Target, a hemerythrin-like domain-containing protein from Paramagnetospirillum magneticum: MAFMVAARSRPVYGVTNMEWHEMMSVGVAEFDEDHKRVIVLLTEIHEALDLRQVGRASELAAELLKLATAHTEREEVFLRRIGFPDVELVTNPQKESLTRITELVCQFDQNTVAADDAILEMRLSFIDYLLSADINYKSYVKSKGLSDC

Starting antibody Fv: VH: DVQLQESGPSLVKPSQTLSLTCSVTGDSITSGYWSWIRKFPGNRLEYMGYVTNGGDAYYNPSLKSRISITRDTSKNQYYLDLNSVTTEDTATYYCANFQLDYWGQGTLVTVSA VL: DIVLTQSPATLSVTPGNSVSLSCRASQSDFVLLHWYQQKSHESPRLLIKYDDYLMSGIPSRFSGSGSGTDFTLSINSVETEDFGMYFCQQAVGLPYTFGGGTKLEIK

Co-folded model of the target and the binder:
């Protein structure tokens, strides 16, 4: 009876508690690491806003903006180099999200609840994108492996 | 705010091609991927496929060789063609975005002699 | 394809009581579900994304959860507008697949 606790290891799925999962990989380790950090930052901003820690939330949002800006630039260059046909479907939402984050920081201390709801919606949208392998570039990268170039 | 509307014939004869149009308003179809879904009598839903921004398509293997999904960005429309229909293709056809959070109202297509 | 089995096919309930609708997946590794409501002559309405995310504008009496291959949509204190069809949809693999539906009807 060594692991009666093993019955408690049944996965409880749900996006509100979800951290990184291997199904979110886009097949490019550099971008996977960026994506992991984005999820963590969005979760930490939510936690800070939920606790009314506006200063902490603003610091985390600044870190997110810096990471996401650099990530978007590197990712766009990569996608154009490999000939991905739908680059704007990846880059346009990211650019819109950067603008949105900038606006939300101004709302953290004025309308904390609305800002937190927006952060959670952004986190959901990002995870949704990562799980949508055929909209994101995961399937394209797989089909165009280096041996085919 | 995205809105989708299906249009096309409500009656198609067996062995013919079922052709439907989805008109998208409130956003450009180049901003996303777009799907077709159908609901059979008896409430069974089937995901049929999608078209990408670049005009490539995915088709459910259950329908391959019979299905074509295309688009016309100048009209902000995308299309379903289903070849060689039988009475088993009688269903309500829906257009939707890829994430399936925006749906058209649906159009019933009956395949009957 | 991931097969989703919904049960029961029909669920009769008196308004004010709570219900749970079941959806079971054919695979145990990494399945996430959307839940839809469809009333007569309407298109499907997304209630819940990815097991437990309640969509904006959906009443808080709706909730969802999952454990292994078993997923549940719960409605606390059913209201008369809640009667209709409910579908689960797996959201992780193509082709997307749907459960056979549960009809929620007045007892």

The site combines target helices, carrying Met23, Leu124, Asp128, Leu131 and Ile135, with loops around Val15 and Asp86. The light chain (LC) meets the Val15 loop and the helical surface around Asp128, while the heavy chain (HC) reaches Asp86, Leu89 and Ile135.

Binder residues are marked HC or LC, and unmarked residues belong to the target. Numbering is sequential along each chain. Every structure and binding effect described here is computed, not measured. Each design is compared with the baseline, the best design so far.

## Design 1: both CDR3 loops

Problem: What does HC Gln99Lys + LC Ala91Pro do?

Solution: Predicted affinity rises, and this becomes the baseline. HC Gln99 only grazes Asp128 and Ile135, whereas the longer lysine hydrogen-bonds to Ser132. LC Pro91 brushes Leu131, where alanine has no lasting contact. Nearby Asp128 may welcome the positive charge, but either mutation could be responsible.

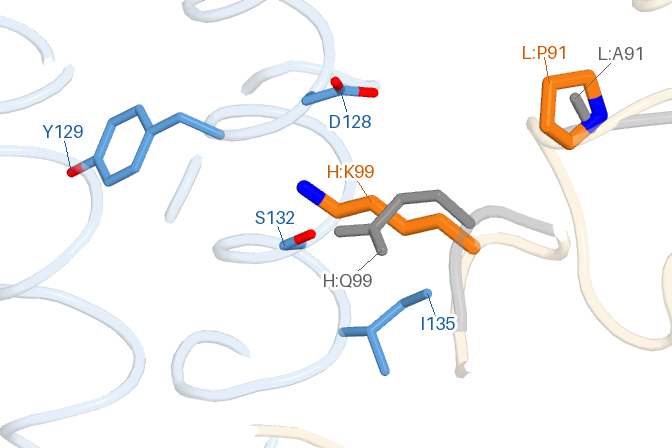
HC Gln99Lys + LC Ala91Pro near Asp128 and Ser132, with old side chains gray, new ones orange and target residues blue. Here and below, any dashes link polar atoms that lie close in one sampled model; some don't hold up in repeat predictions, and the text doesn't count them.

## Design 2: CDR-H2 and CDR-L1

Problem: How does HC Asn53Ser + LC Leu32Ile fare?

Solution: Predicted affinity falls sharply. In the baseline, HC Asn53 rests against Leu89 and LC Leu32 skims Gly14. The mutant cannot be placed reliably, and these modest contacts do not explain why.

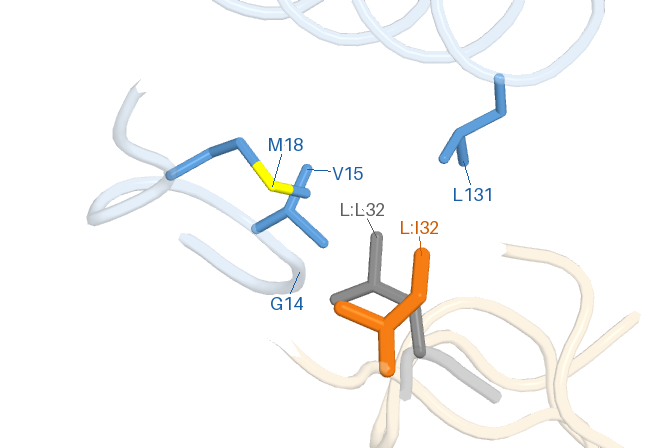
LC Leu32Ile near Gly14, Val15 and Met18.

## Design 3: CDR-H3 and CDR-L1

Problem: What follows from HC Phe98Val + LC Asp29Leu?

Solution: The pair is predicted to be harmless, without gain, so the baseline stays. Valine keeps the phenylalanine's packing against Ile135, suggesting a ring is unnecessary there. LC Leu29 trades the aspartate's hydrogen bond to His21 for a faint contact with Met23.

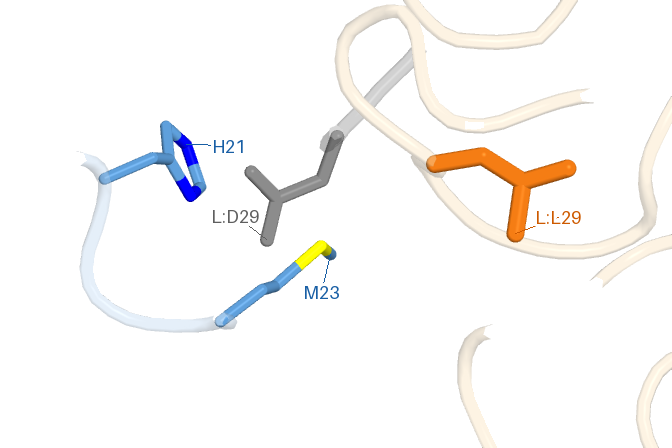
LC Asp29Leu beside His21 and Met23.

## Design 4: CDR-H1 and CDR-L2

Problem: Does HC Ser31Gly + LC Asp52Gln help or hurt?

Solution: It is expected to hurt badly, leaving no dependable model of the complex. HC Ser31 only brushes Leu89, but LC Asp52 hydrogen-bonds to Thr16 and the Val15 backbone. Longer, neutral glutamine may fit that loop poorly, though the glycine could contribute.

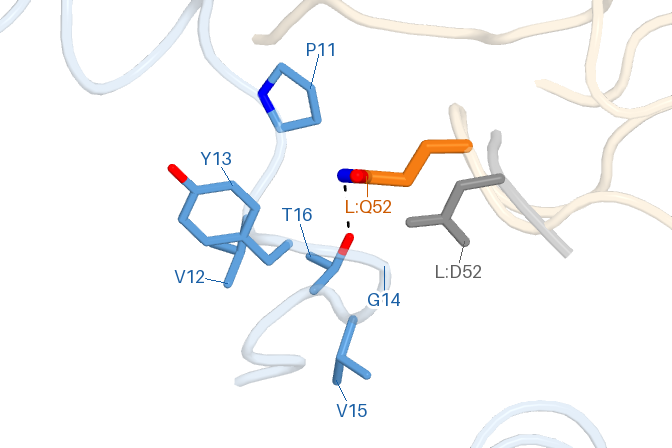
LC Asp52Gln beside Val15 and Thr16.

## Design 5: two aromatic positions

Problem: What happens with HC Phe98His + LC Tyr50Lys?

Solution: The predicted effect is strongly negative, and the binding arrangement becomes uncertain. HC Phe98 contacts Ile135, while LC Tyr50, in CDR-L2, lies against Val15, Leu124, Ile127 and Leu131 and hydrogen-bonds to Asp128. Lysine could complement that acid but probably cannot replace the ring's broad packing. The histidine's share is unknown.

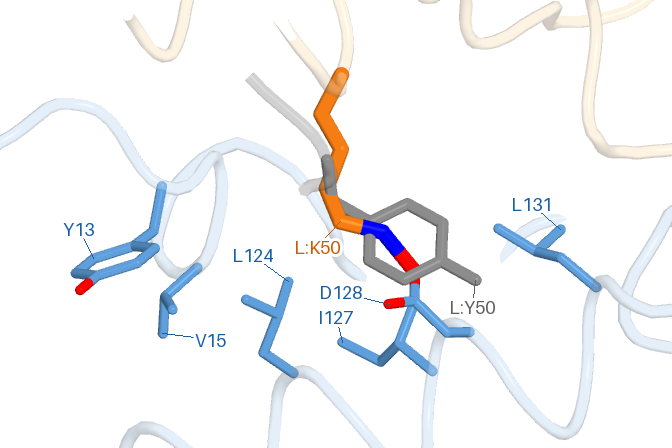
LC Tyr50Lys among Val15, Leu124, Asp128 and Leu131.

## Design 6: both CDR2 loops

Problem: Where does HC Asn53Arg + LC Asp52Ser lead?

Solution: Predicted affinity falls steeply, with no trustworthy placement. Serine may be too short to reproduce the bonds from LC Asp52 to Val15 and Thr16. Bulky arginine might also crowd Leu89, which HC Asn53 contacts.

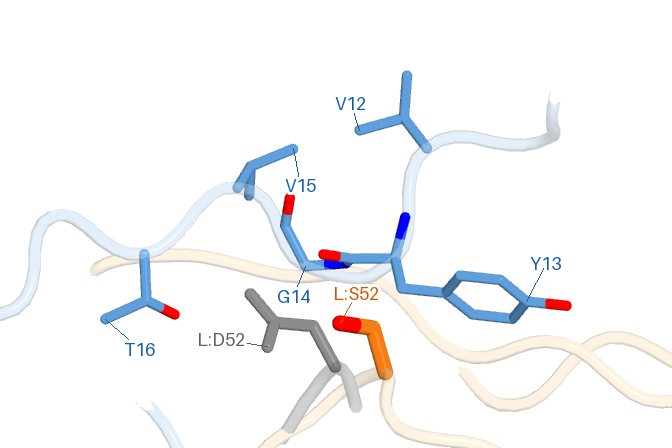
LC Asp52Ser near Gly14, Val15 and Thr16.

## Design 7: a lysine and an amide

Problem: How does HC Gly54Lys + LC Asp52Asn compare?

Solution: It is predicted to be very harmful, and no convincing complex emerges. Asparagine keeps the aspartate's shape without its charge, hinting that Val15 and Thr16 favor a carboxylate partner. However, lysine also adds bulk in CDR-H2, where HC Gly54 grazes Asp86, so the cause is not isolated.

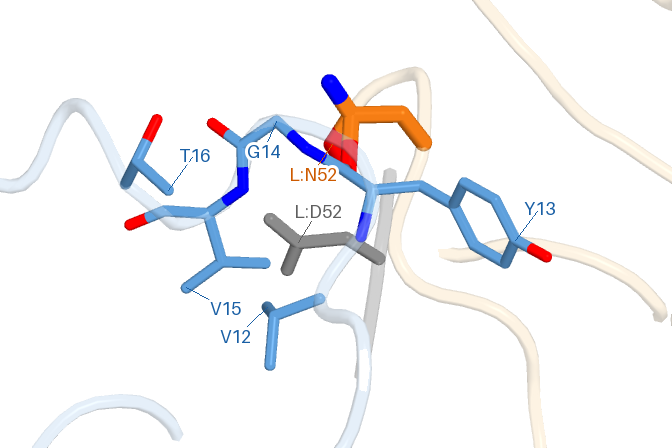
LC Asp52Asn beside the loop from Val12 to Thr16.

## Design 8: neighbors in CDR-H1

Problem: What is the effect of HC Ser31Asn + HC Gly32Asp?

Solution: The predicted effect is positive, and both mutations join the baseline. Each position only skims Leu89 before and after, so the contacts leave the gain unexplained.

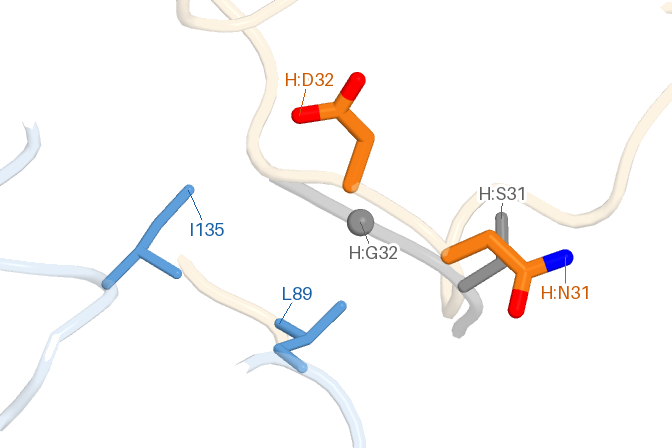
HC Ser31Asn + HC Gly32Asp with Leu89 and Ile135.

## Design 9: the CDR3 pair

Problem: What does HC Lys99Asn + LC Pro91Phe bring?

Solution: A large fall in predicted affinity follows, and the complex cannot be modelled reliably. In this baseline, HC Lys99 lies against Asp128 and LC Pro91 brushes Leu131. Removing a positive charge beside the acid, inserting a bulky ring, or both may be responsible.

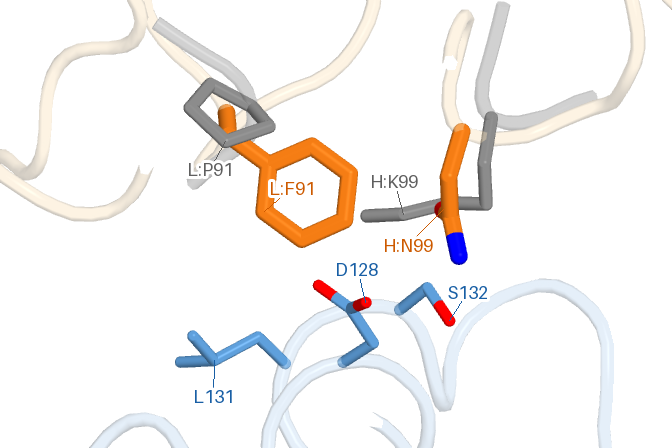
HC Lys99Asn + LC Pro91Phe near Asp128, Leu131 and Ser132.

## Design 10: the CDR-L2 tyrosines

Problem: How does LC Tyr50Thr + LC Tyr53Met perform?

Solution: This pair is expected to hurt greatly, and its position on the target is unresolved. Both tyrosines cover Val15 and Leu124, with LC Tyr53 also reaching Leu120 and LC Tyr50 bonding to Asp128. Threonine and methionine probably cannot cover this largely hydrophobic patch as flat rings do.

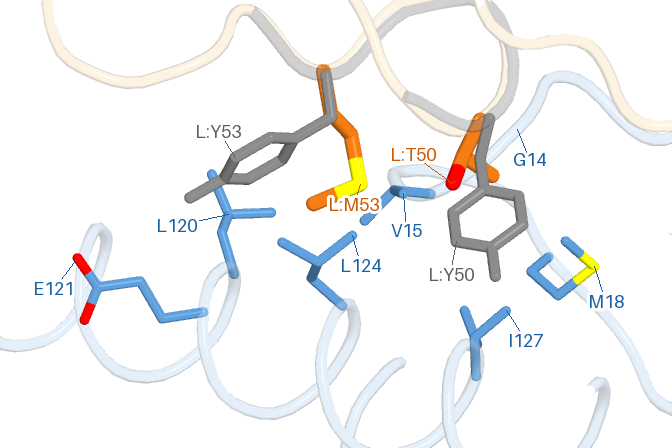
LC Tyr50Thr + LC Tyr53Met, laid onto the baseline's pose, near Val15, Leu120 and Leu124.

## Design 11: CDR-H2 and CDR-H3

Problem: Does HC Gly54Ser + HC Phe98Asn help or hurt?

Solution: It is predicted to be helpful and becomes the baseline. HC Ser54 settles against Pro85, where glycine has no stable contact. HC Asn98 gives up the ring's packing on Ile135, only grazing it and Ser132. The added contact may outweigh that loss, but the two effects cannot be separated.

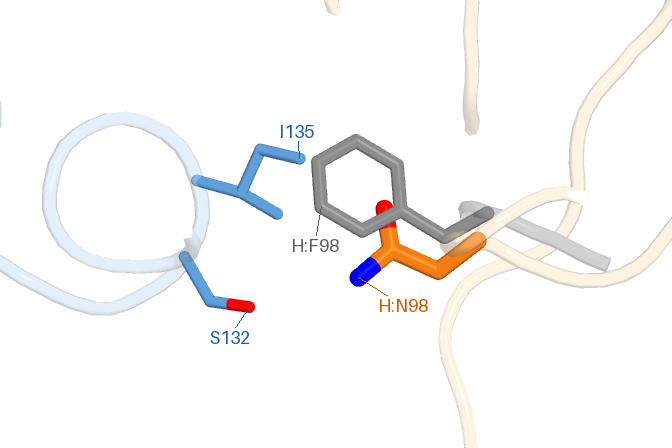
HC Phe98Asn beside Ser132 and Ile135.

## Design 12: CDR-H2 and CDR-L3

Problem: What comes of HC Tyr58Asp + LC Gly93Gln?

Solution: Predicted affinity is about unchanged, and the baseline stands. Neither position holds a target contact before or after, which probably explains the tolerance.

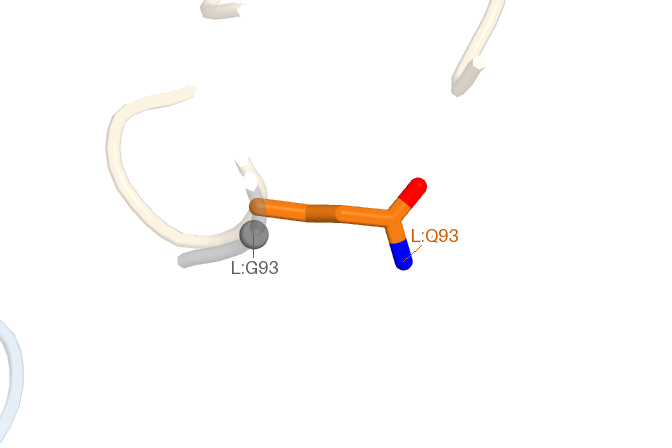
LC Gly93Gln, with no target residue close enough to draw.

## Design 13: a glycine and an isoleucine

Problem: How does HC Asn53Gly + LC Leu33Ile fare?

Solution: The predicted effect is neutral, so neither is kept. HC position 53 still skims Asp86, and LC position 33, in CDR-L1, stays out of steady contact. Asp86 switches its hydrogen bond from HC Tyr33 to HC Thr52, while HC Tyr33 bonds to the Ile135 and Asn136 backbones, possibly an even trade.

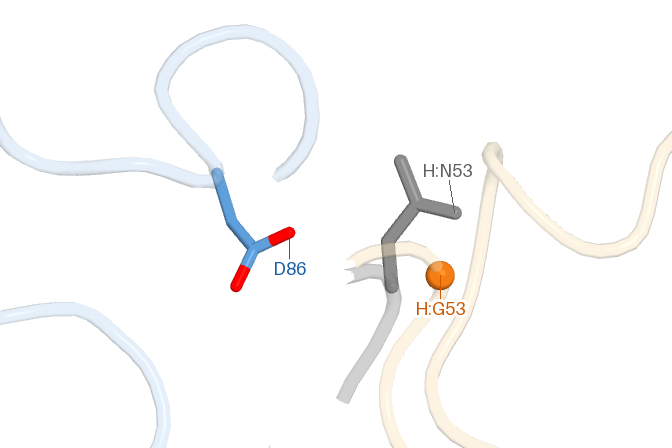
HC Asn53Gly beside Asp86.

## Design 14: CDR-L1 and CDR-L2

Problem: What happens with LC Phe30Leu + LC Tyr53Glu?

Solution: Predicted affinity falls far, and no reliable complex is found. LC Phe30 nestles among His21, Met23, Met24 and Leu131, which leucine may cover less fully. Glutamate would put charge where LC Tyr53 meets nonpolar Val15, Leu120 and Leu124. Either could explain the loss.

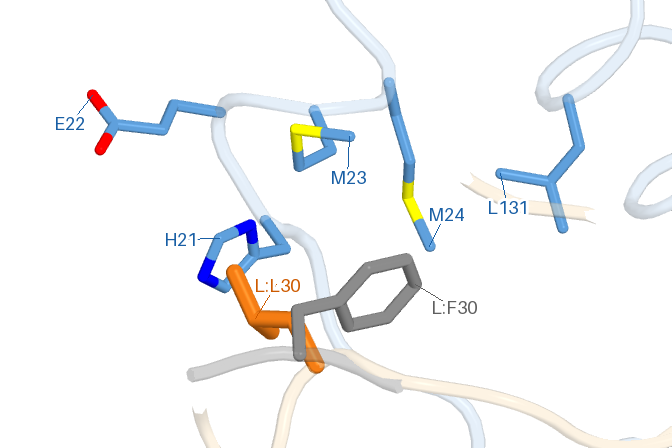
LC Phe30Leu, laid onto the baseline's pose, among His21, Met23, Met24 and Leu131.

## Design 15: a glycine and an amide

Problem: What does HC Asn53Gly + LC Asp51Asn do?

Solution: Predicted affinity holds roughly level, leaving the baseline in place. In CDR-L2, LC Asn51 hydrogen-bonds to the backbone of Tyr13, a residue the aspartate merely brushes. HC position 53 still grazes Asp86, which now bonds to HC Thr52 and HC Ser54 instead of HC Tyr33. New hydrogen bonds need not mean a net gain.

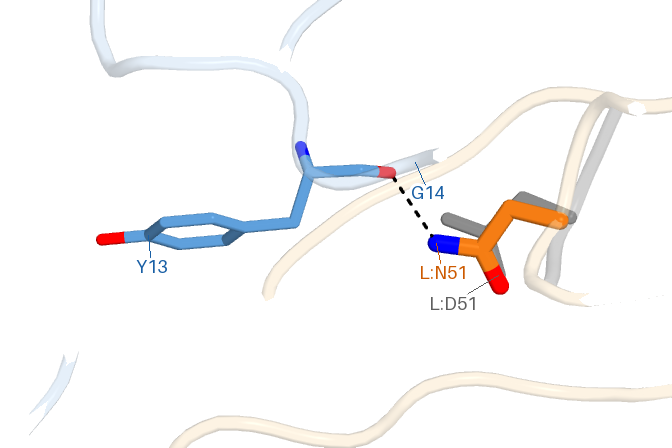
LC Asp51Asn beside Tyr13 and Gly14.

## Design 16: both CDR1 loops

Problem: How does HC Asn31Ser + LC Leu32Asp compare?

Solution: It is predicted to be very harmful. HC position 31 skims Leu89 either way. LC Asp32 exchanges leucine's packing on Tyr13 for contact with Met18 and a hydrogen bond to the Gly14 backbone, while LC Asp52 loses its bond to Val15. Charge at this nonpolar spot may disturb the loop's fit, though the HC reversion could also matter.

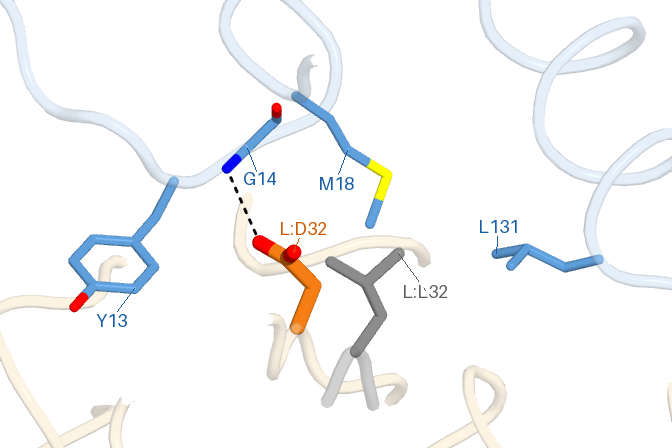
LC Leu32Asp near Tyr13, Gly14 and Met18.

## What this target wants

Design 11 is best overall, with predicted affinity far above the start. It carries HC Ser31Asn + HC Gly32Asp + HC Gly54Ser + HC Phe98Asn + HC Gln99Lys + LC Ala91Pro.

Final sequence: VH: DVQLQESGPSLVKPSQTLSLTCSVTGDSITNDYWSWIRKFPGNRLEYMGYVTNSGDAYYNPSLKSRISITRDTSKNQYYLDLNSVTTEDTATYYCANNKLDYWGQGTLVTVSA VL: DIVLTQSPATLSVTPGNSVSLSCRASQSDFVLLHWYQQKSHESPRLLIKYDDYLMSGIPSRFSGSGSGTDFTLSINSVETEDFGMYFCQQPVGLPYTFGGGTKLEIK

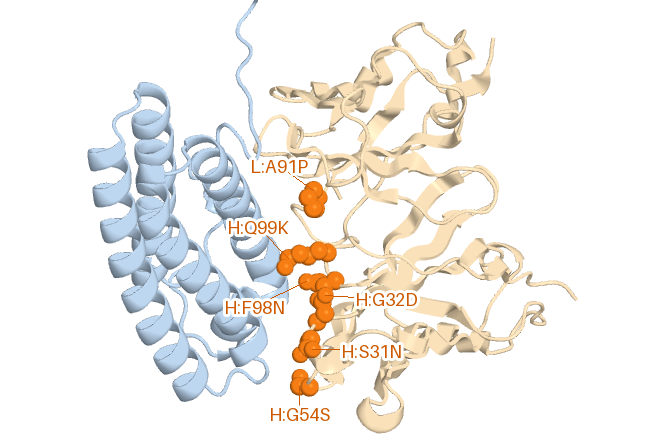
The whole final complex, with the target pale blue, the binder pale orange and mutated side chains as orange spheres.

The predictions favor an aromatic light-chain core: LC Tyr50 and LC Tyr53 over Val15 and Leu124, and LC Phe30 against Met23, Met24 and Leu131. At the target loop, they favor the carboxylate of LC Asp52 by Val15 and Thr16, and nonpolar LC Leu32 on Tyr13. Asp128 is met by a hydrogen bond from LC Tyr50, a salt bridge from framework LC Lys49 and contact with positive HC Lys99.

The heavy chain appears more adaptable. Small HC Ser54 suits Pro85, HC Tyr33 and HC Tyr50 meet Asp86 and Ile135 respectively, and HC position 98 needs no ring. Because mutations come in pairs, single-position preferences remain inferences. Overall, the predictions disfavor removing the light-chain rings, replacing LC Asp52 with a neutral residue, or putting an acid at LC position 32.